Side-chain swaps in a minibinder against a TetR/AcrR family regulator

The target was a TetR/AcrR family transcriptional regulator from Sphingomonadaceae.

Target sequence: MLVEKGLAASTIDCIAMRAGVAKGTFYHYFHDRAAMLEALRKRYSQHFADSVQAEMNVCDADDWQAQLDGWIAAVVREYGVSYALHDVIFHDPSVCHRNAMSEEAIVQNLAALLERGKSAGTWEIEDPLETAVCMFHGLHGLVDEAIVSGADPVRVAPRLSRLFANMLRAP

Starting binder sequence: MSIIQRVYRLLWSYFDLVNDPASDPADIAEVGRRLGEAIEQAKREAPPGLQWAVEDAEMTYRQLSR

Backbone model:
Amino acid sequence: MLVEKGLAASTIDCIAMRAGVAKGTFYHYFHDRAAMLEALRKRYSQHFADSVQAEMNVCDADDWQAQLDGWIAAVVREYGVSYALHDVIFHDPSVCHRNAMSEEAIVQNLAALLERGKSAGTWEIEDPLETAVCMFHGLHGLVDEAIVSGADPVRVAPRLSRLFANMLRAP
Amino acid sequence: MSIIQRVYRLLWSYFDLVNDPASDPADIAEVGRRLGEAIEQAKREAPPGLQWAVEDAEMTYRQLSR
């Protein structure tokens, strides 16, 4: 989703191949490549979410703020290590990037934390899942800005902690 | 371009060549050679957190080269 916009070039290539190549060759080429890419995306996403959950799990179970800070630090660190791989697996012009981020494991992990903090009275949140989606996209954007500018993306985490704390503060 | 990006770009090229019956065997051999070299370089140079992706690329490369 966050890699490339517009019509994928390989969609046009597939149309041209379908017109000029044997049906069996076209079908094998297109579907096998897409299946391989999808499997890689799933493994990347699961590895990412597992690493972040492990960081949250070392915090005290009732320390909602420490767990949020842990989630932020882990996501920033993991994306900072893996953005080159992320760009390759999500930067394929053959795939239209419209994802429901609410379905991603890493967003679900954050939403669950926000729900627990809401239920405990620590945070005032109307919709934890929607809030988690916004937080993830905001984080992703600030880390991307750091990467593009040559800054150390790890330095973004304290800024995100302050921004998100303000977002979660009761009116 | 990072080494992990080079590995996966070469892997996609190799995949396309191997699975297209019109491909020139010389092109398949050359891209396969470059992919093998990039994988070995990535084993040495890619961050520990990305070694799983290097291993995935190597397994795919071996399957395609059969």

All structures and outcomes described here were computed, and none was measured experimentally.

Trial 1 made the swap L50F in helix 3 of the starting binder, the first template, where leucine lay against target V81, S82 and L85. The swap severely compromised predicted affinity. No reliable complex was obtained, possibly because the rigid ring did not fit the leucine's space.

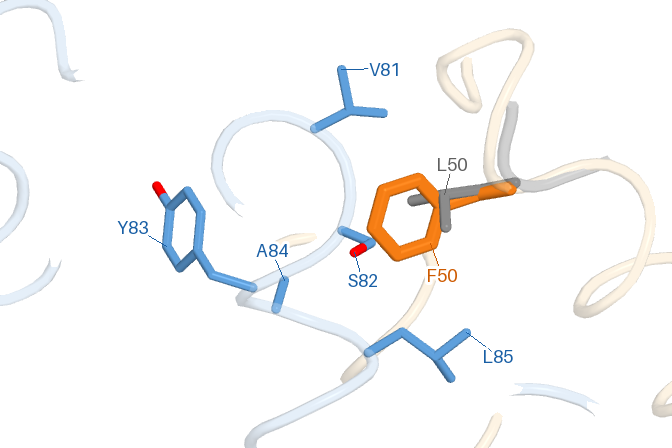
L50F laid onto the earlier pose near target V81, S82 and L85, with the old side chain gray, the new one orange and target residues blue. Throughout, dashed lines are the polar contacts of just the one model drawn; only those that persist from model to model count as bonds in the text.

Trial 2 introduced G49N in helix 3, where glycine only grazed target H47. Compared with the template, the swap was predicted to preserve affinity, and it was not kept. The asparagine formed a hydrogen bond to target E78, which may have merely replaced bonds to water.

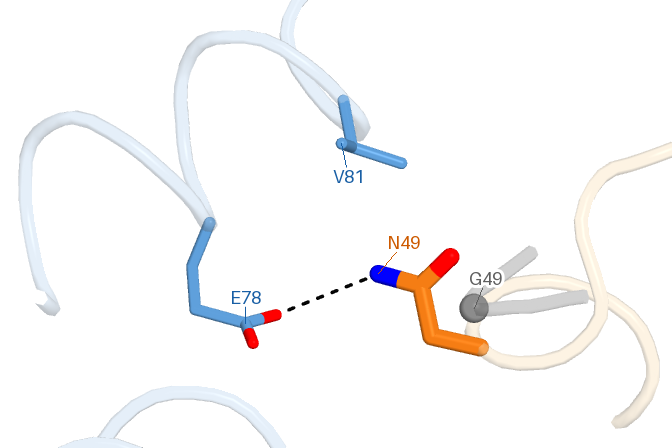
G49N with target E78 and V81.

Trial 3 tested D16N in helix 1, where aspartate formed a salt bridge with target R33 and both touched and hydrogen-bonded to target Y29. Modelled binding deteriorated sharply. The binder could not be placed with confidence, and since asparagine is similar in shape, the lost charge was the likely cause.

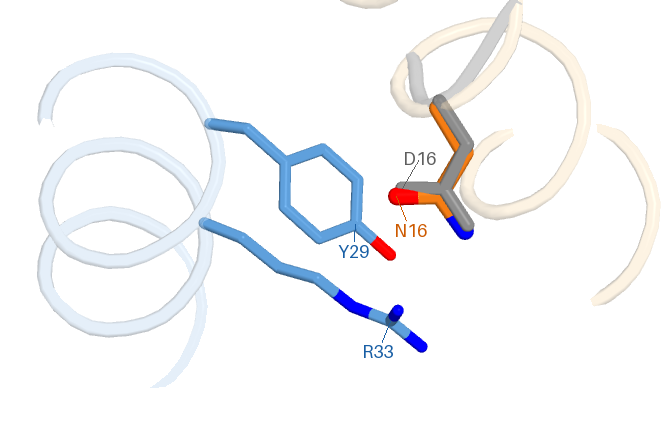
D16N laid onto the earlier pose, with target Y29 and R33.

Trial 4 placed P47D in a binder loop, where proline touched target V81. The swap was expected to leave affinity intact and was not adopted. The aspartate still reached V81, although the pose shifted and binder A53 lost contact with target L85.

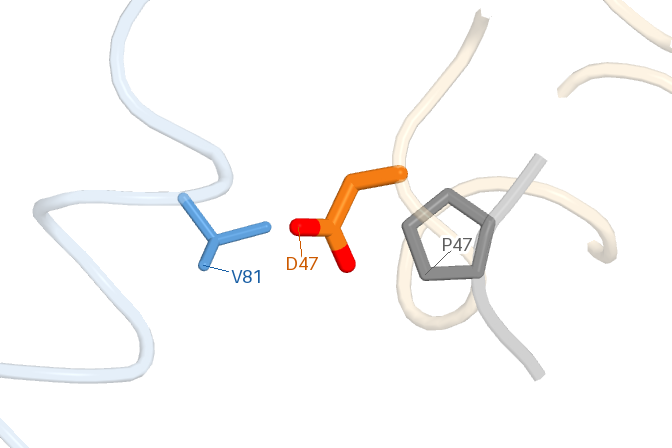
P47D with target V81.

Trial 5 combined Q5E in helix 1 with A53Q in helix 3. The glutamine had rested on target A84 and V88, and the alanine on target L85. This binder was predicted to engage the target far less tightly than the template. Its placement was uncertain, and either the new charge or the added polar bulk could have disturbed these nonpolar contacts.

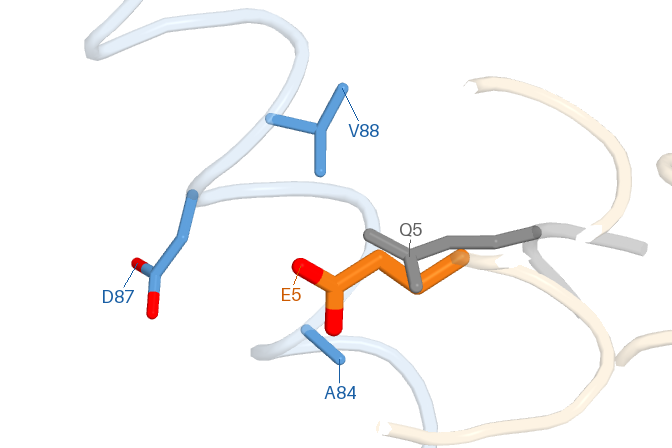
Q5E with target A84, D87 and V88.

Trial 6 changed only the alanine facing target L85, through A53K. The variant's affinity was estimated to be much lower than the template's. No dependable pose emerged, suggesting that a long, charged side chain was poorly accommodated there.

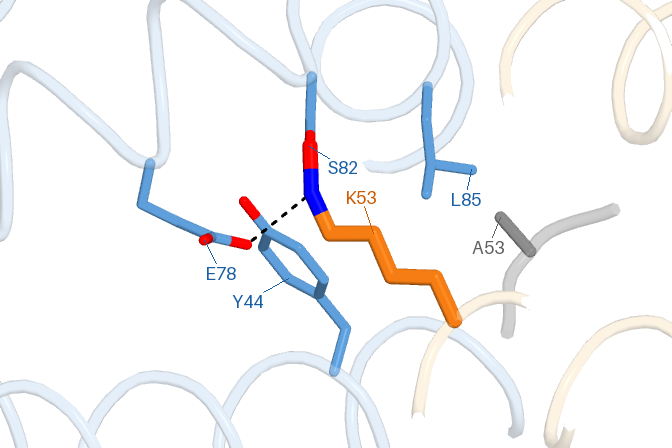
A53K with target Y44, E78, S82 and L85.

Trial 7 paired Q5V, at the contact with target A84 and V88, with W52T in helix 3, where tryptophan spanned target L40, R43, Y44, H47 and L85. Together the swaps greatly compromised predicted affinity. The complex was not confidently modelled. Losing the broad aromatic surface was a plausible cause, but neither swap was tested alone.

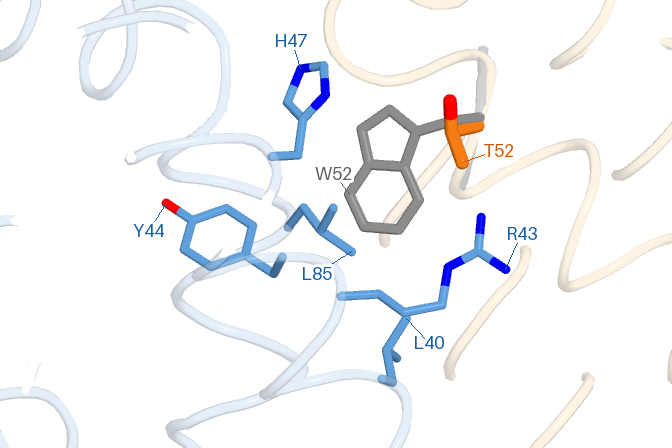
W52T laid onto the earlier pose, with target L40, R43, Y44, H47 and L85.

Trial 8 applied D16M to the aspartate that engaged target Y29 and R33. Relative to the template, it was predicted to reduce affinity substantially. There was no reliable pose, consistent with a nonpolar side chain being unable to replace the salt bridge.

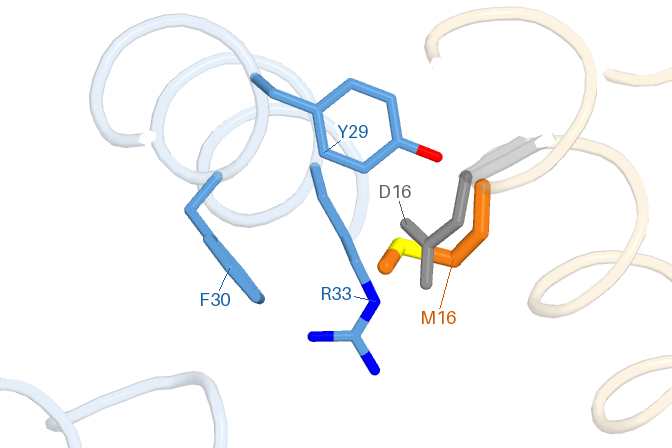
D16M with target Y29, F30 and R33.

Trial 9 joined Q5E, beside target A84 and V88, with Y8L in helix 1, where tyrosine contacted target L40 and L85. Computed binding deteriorated. The resulting geometry was uncertain, and the loss could not be assigned to either swap.

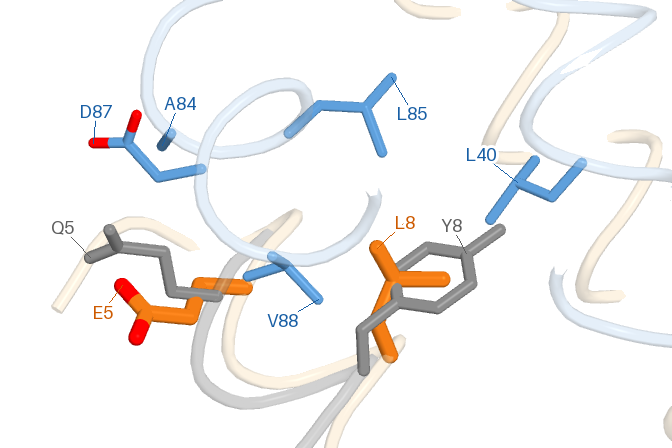
Y8L and Q5E with target L40, A84, L85 and V88.

Trial 10 combined Y8V, at the tyrosine touching target L40 and L85, with T60I in helix 3, where threonine scarcely reached target M36. The pair was expected to raise affinity, and this design became the template. In a shifted pose, binder V8 met target V88, and binder I60 met target Y27 and M36. Binder Q5 also gained a hydrogen bond to the target A84 backbone, and binder R9 reached target V88. The smaller valine may have let helix 1 resettle while isoleucine added nonpolar packing, but their contributions were not separated.

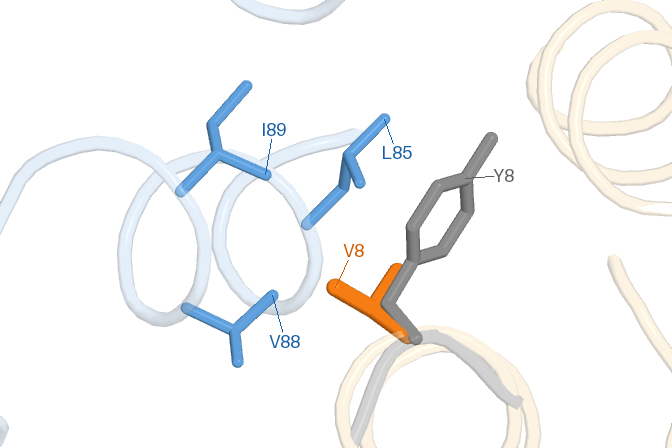
Y8V with the old binder laid onto the new pose, near target L85, V88 and I89.

Trial 11 introduced D16L, at an aspartate that still formed its salt bridge with target R33. The modelled binder engaged the target much less tightly than the template. It had no trustworthy placement, again pointing to a need for negative charge at this position.

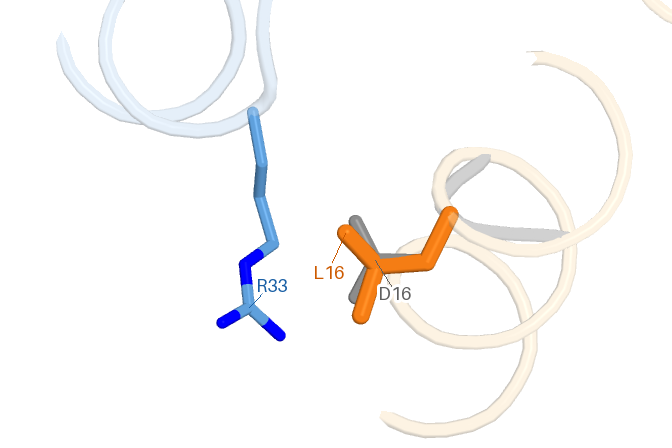
D16L laid onto the earlier pose, with target R33.

Trial 12 made W12I in helix 1, where tryptophan lay against target R33, L37 and V88. The variant's affinity was estimated to be far higher than the template's, and the swap was carried forward. Isoleucine retained the contacts with R33 and L37 but not V88, while binder I60 gained target F30. A more compact hydrophobic residue may have allowed a closer fit elsewhere, although the contacts alone did not explain so large a gain.

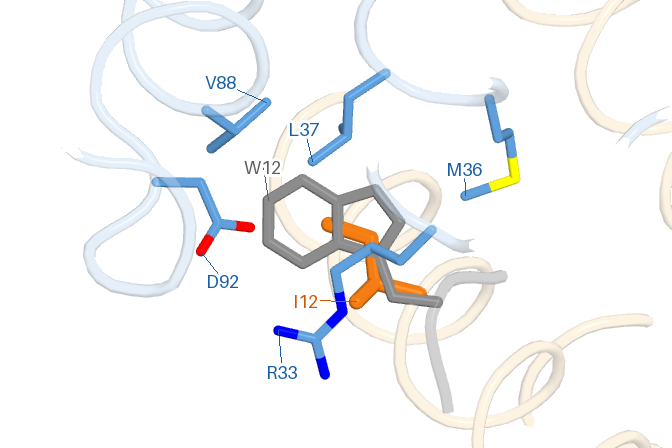
W12I with target R33, M36, L37 and V88.

Trial 13 repeated L50F in the new template, where leucine touched target V81 and S82. The swap left predicted affinity heavily compromised. Phenylalanine contacted target V81, S82 and L85, but binder A53 lost L85 and binder Q5 lost its hydrogen bond to target A84. The ring probably made room for itself at the expense of neighbouring interactions.

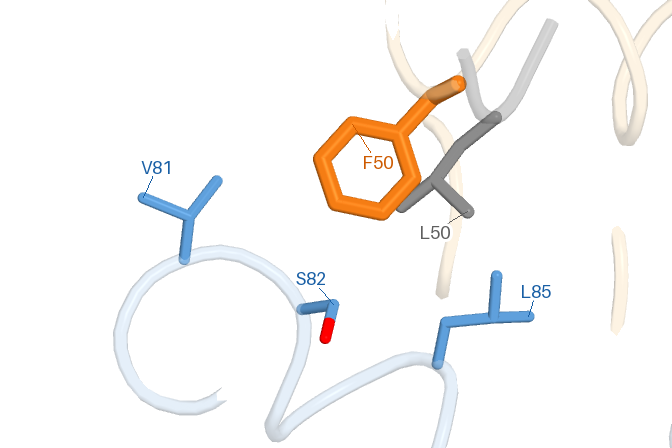
L50F with target V81, S82 and L85.

Trial 14 tested Q5F, replacing the glutamine that touched target A84 and V88 and hydrogen-bonded to the A84 backbone. It was predicted to preserve the template's affinity and was not retained. Phenylalanine packed against both residues, and its nonpolar surface may have offset the missing hydrogen bond.

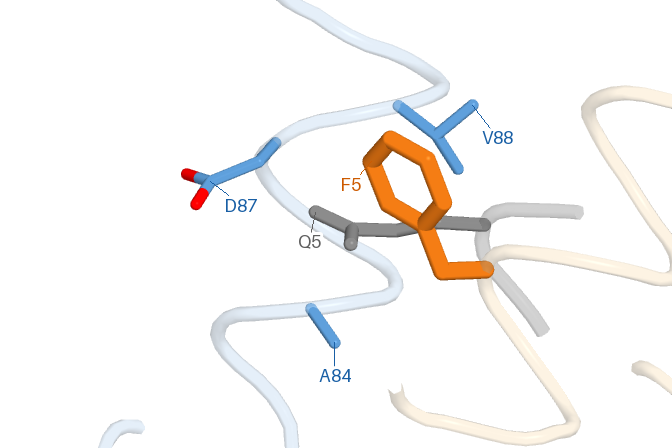
Q5F with target A84, D87 and V88.

Trial 15 applied V8D to the valine resting on target V88. Predicted binding deteriorated steeply. No confident arrangement was found, plausibly because burying a carboxylate against a nonpolar surface strips it of water without supplying a partner.

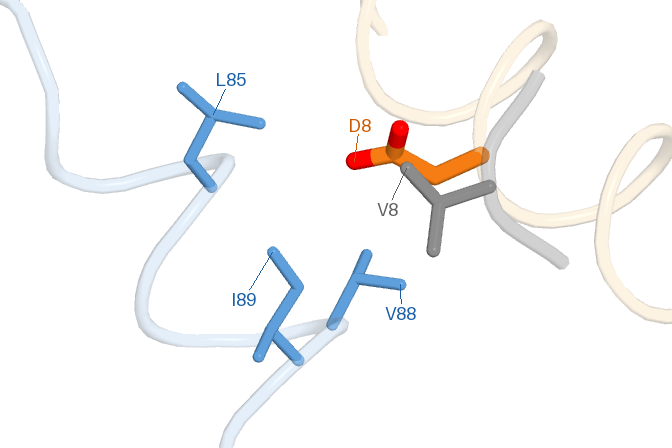
V8D with target L85, V88 and I89.

Trial 16 introduced W52Y, where tryptophan now contacted target R43, Y44, H47 and L85. The swap was expected to raise affinity and entered the template. Tyrosine kept all of these contacts except L85. Elsewhere, binder N19 gained packing and a hydrogen bond with target Y27, and binder D56 reached target I12. The smaller ring may have preserved aromatic packing while letting other parts of the binder settle closer.

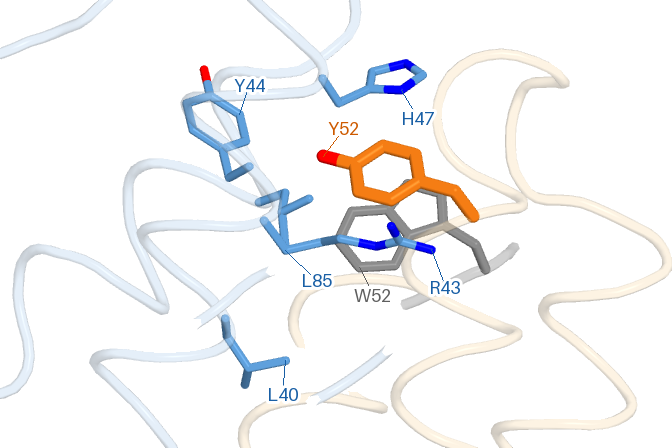
W52Y with target R43, Y44, H47 and L85.

Trial 17 made M59I in helix 3, where methionine lay on target I12 and I15. This binder was computed to engage the target about as tightly as the template, which stayed unchanged. Isoleucine touched target M17 instead, while binder I60 lost target F30 and binder Q63 lost target I15. This end of the interface appeared to tolerate some rearrangement.

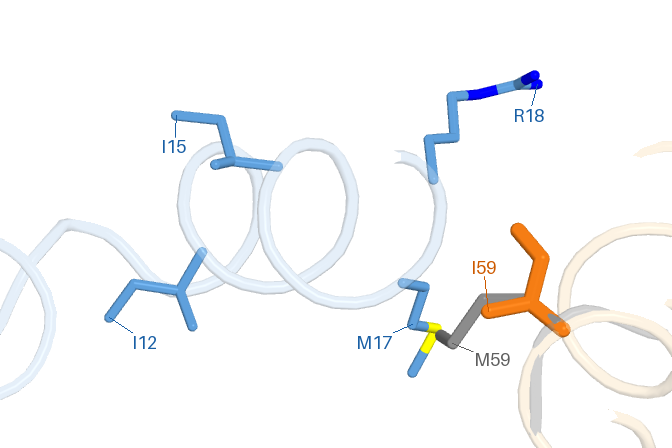
M59I with target I12, I15, M17 and R18.

Trial 18 tested L50K, at a leucine now touching target S82 and L85. The variant's affinity was estimated to be far below the template's. It could not be positioned reliably, probably because a charged side chain suited this largely nonpolar patch poorly.

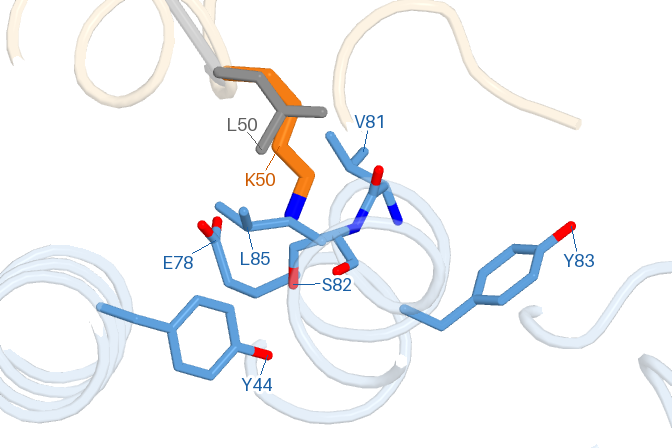
L50K laid onto the earlier pose, with target V81, S82 and L85.

The best design was that of trial 16, carrying Y8V, W12I, W52Y and T60I. Its interface was confidently modelled, and its predicted binding was far better than that of the starting binder.

Final binder sequence: MSIIQRVVRLLISYFDLVNDPASDPADIAEVGRRLGEAIEQAKREAPPGLQYAVEDAEMIYRQLSR

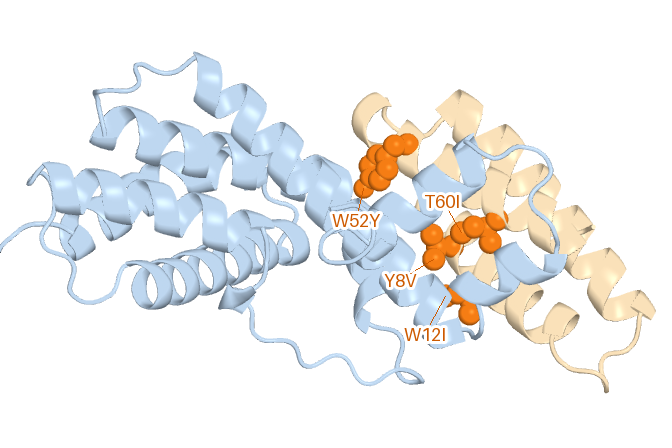
The final complex, with the target pale blue, the binder pale orange and the side chains that differ from the start as orange spheres.

Overall, the predictions favored a largely hydrophobic face on binder helices 1 and 3, with acidic residues opposite the target's arginines. On helix 1, they favored aspartate at position 16 against target R33 and isoleucine over tryptophan at position 12 against target R33 and L37. Valine at position 8, against target V88, was favored jointly with isoleucine at position 60, against target F30 and M36. On helix 3, they favored leucine at 50 and a small alanine at 53 beside target L85, and tyrosine at 52 against target R43, Y44 and H47. Binder F15, lying on target F30, D32, R33 and M36, and the salt bridge from binder D56 to target R43 also formed part of the interface, but were never varied. Binder positions 5, 47, 49 and 59 each tolerated a single swap without gain. The predictions argued against removing the charge at binder position 16, placing aspartate at 8 or lysine at 50 or 53, and enlarging the leucine at 50 to phenylalanine.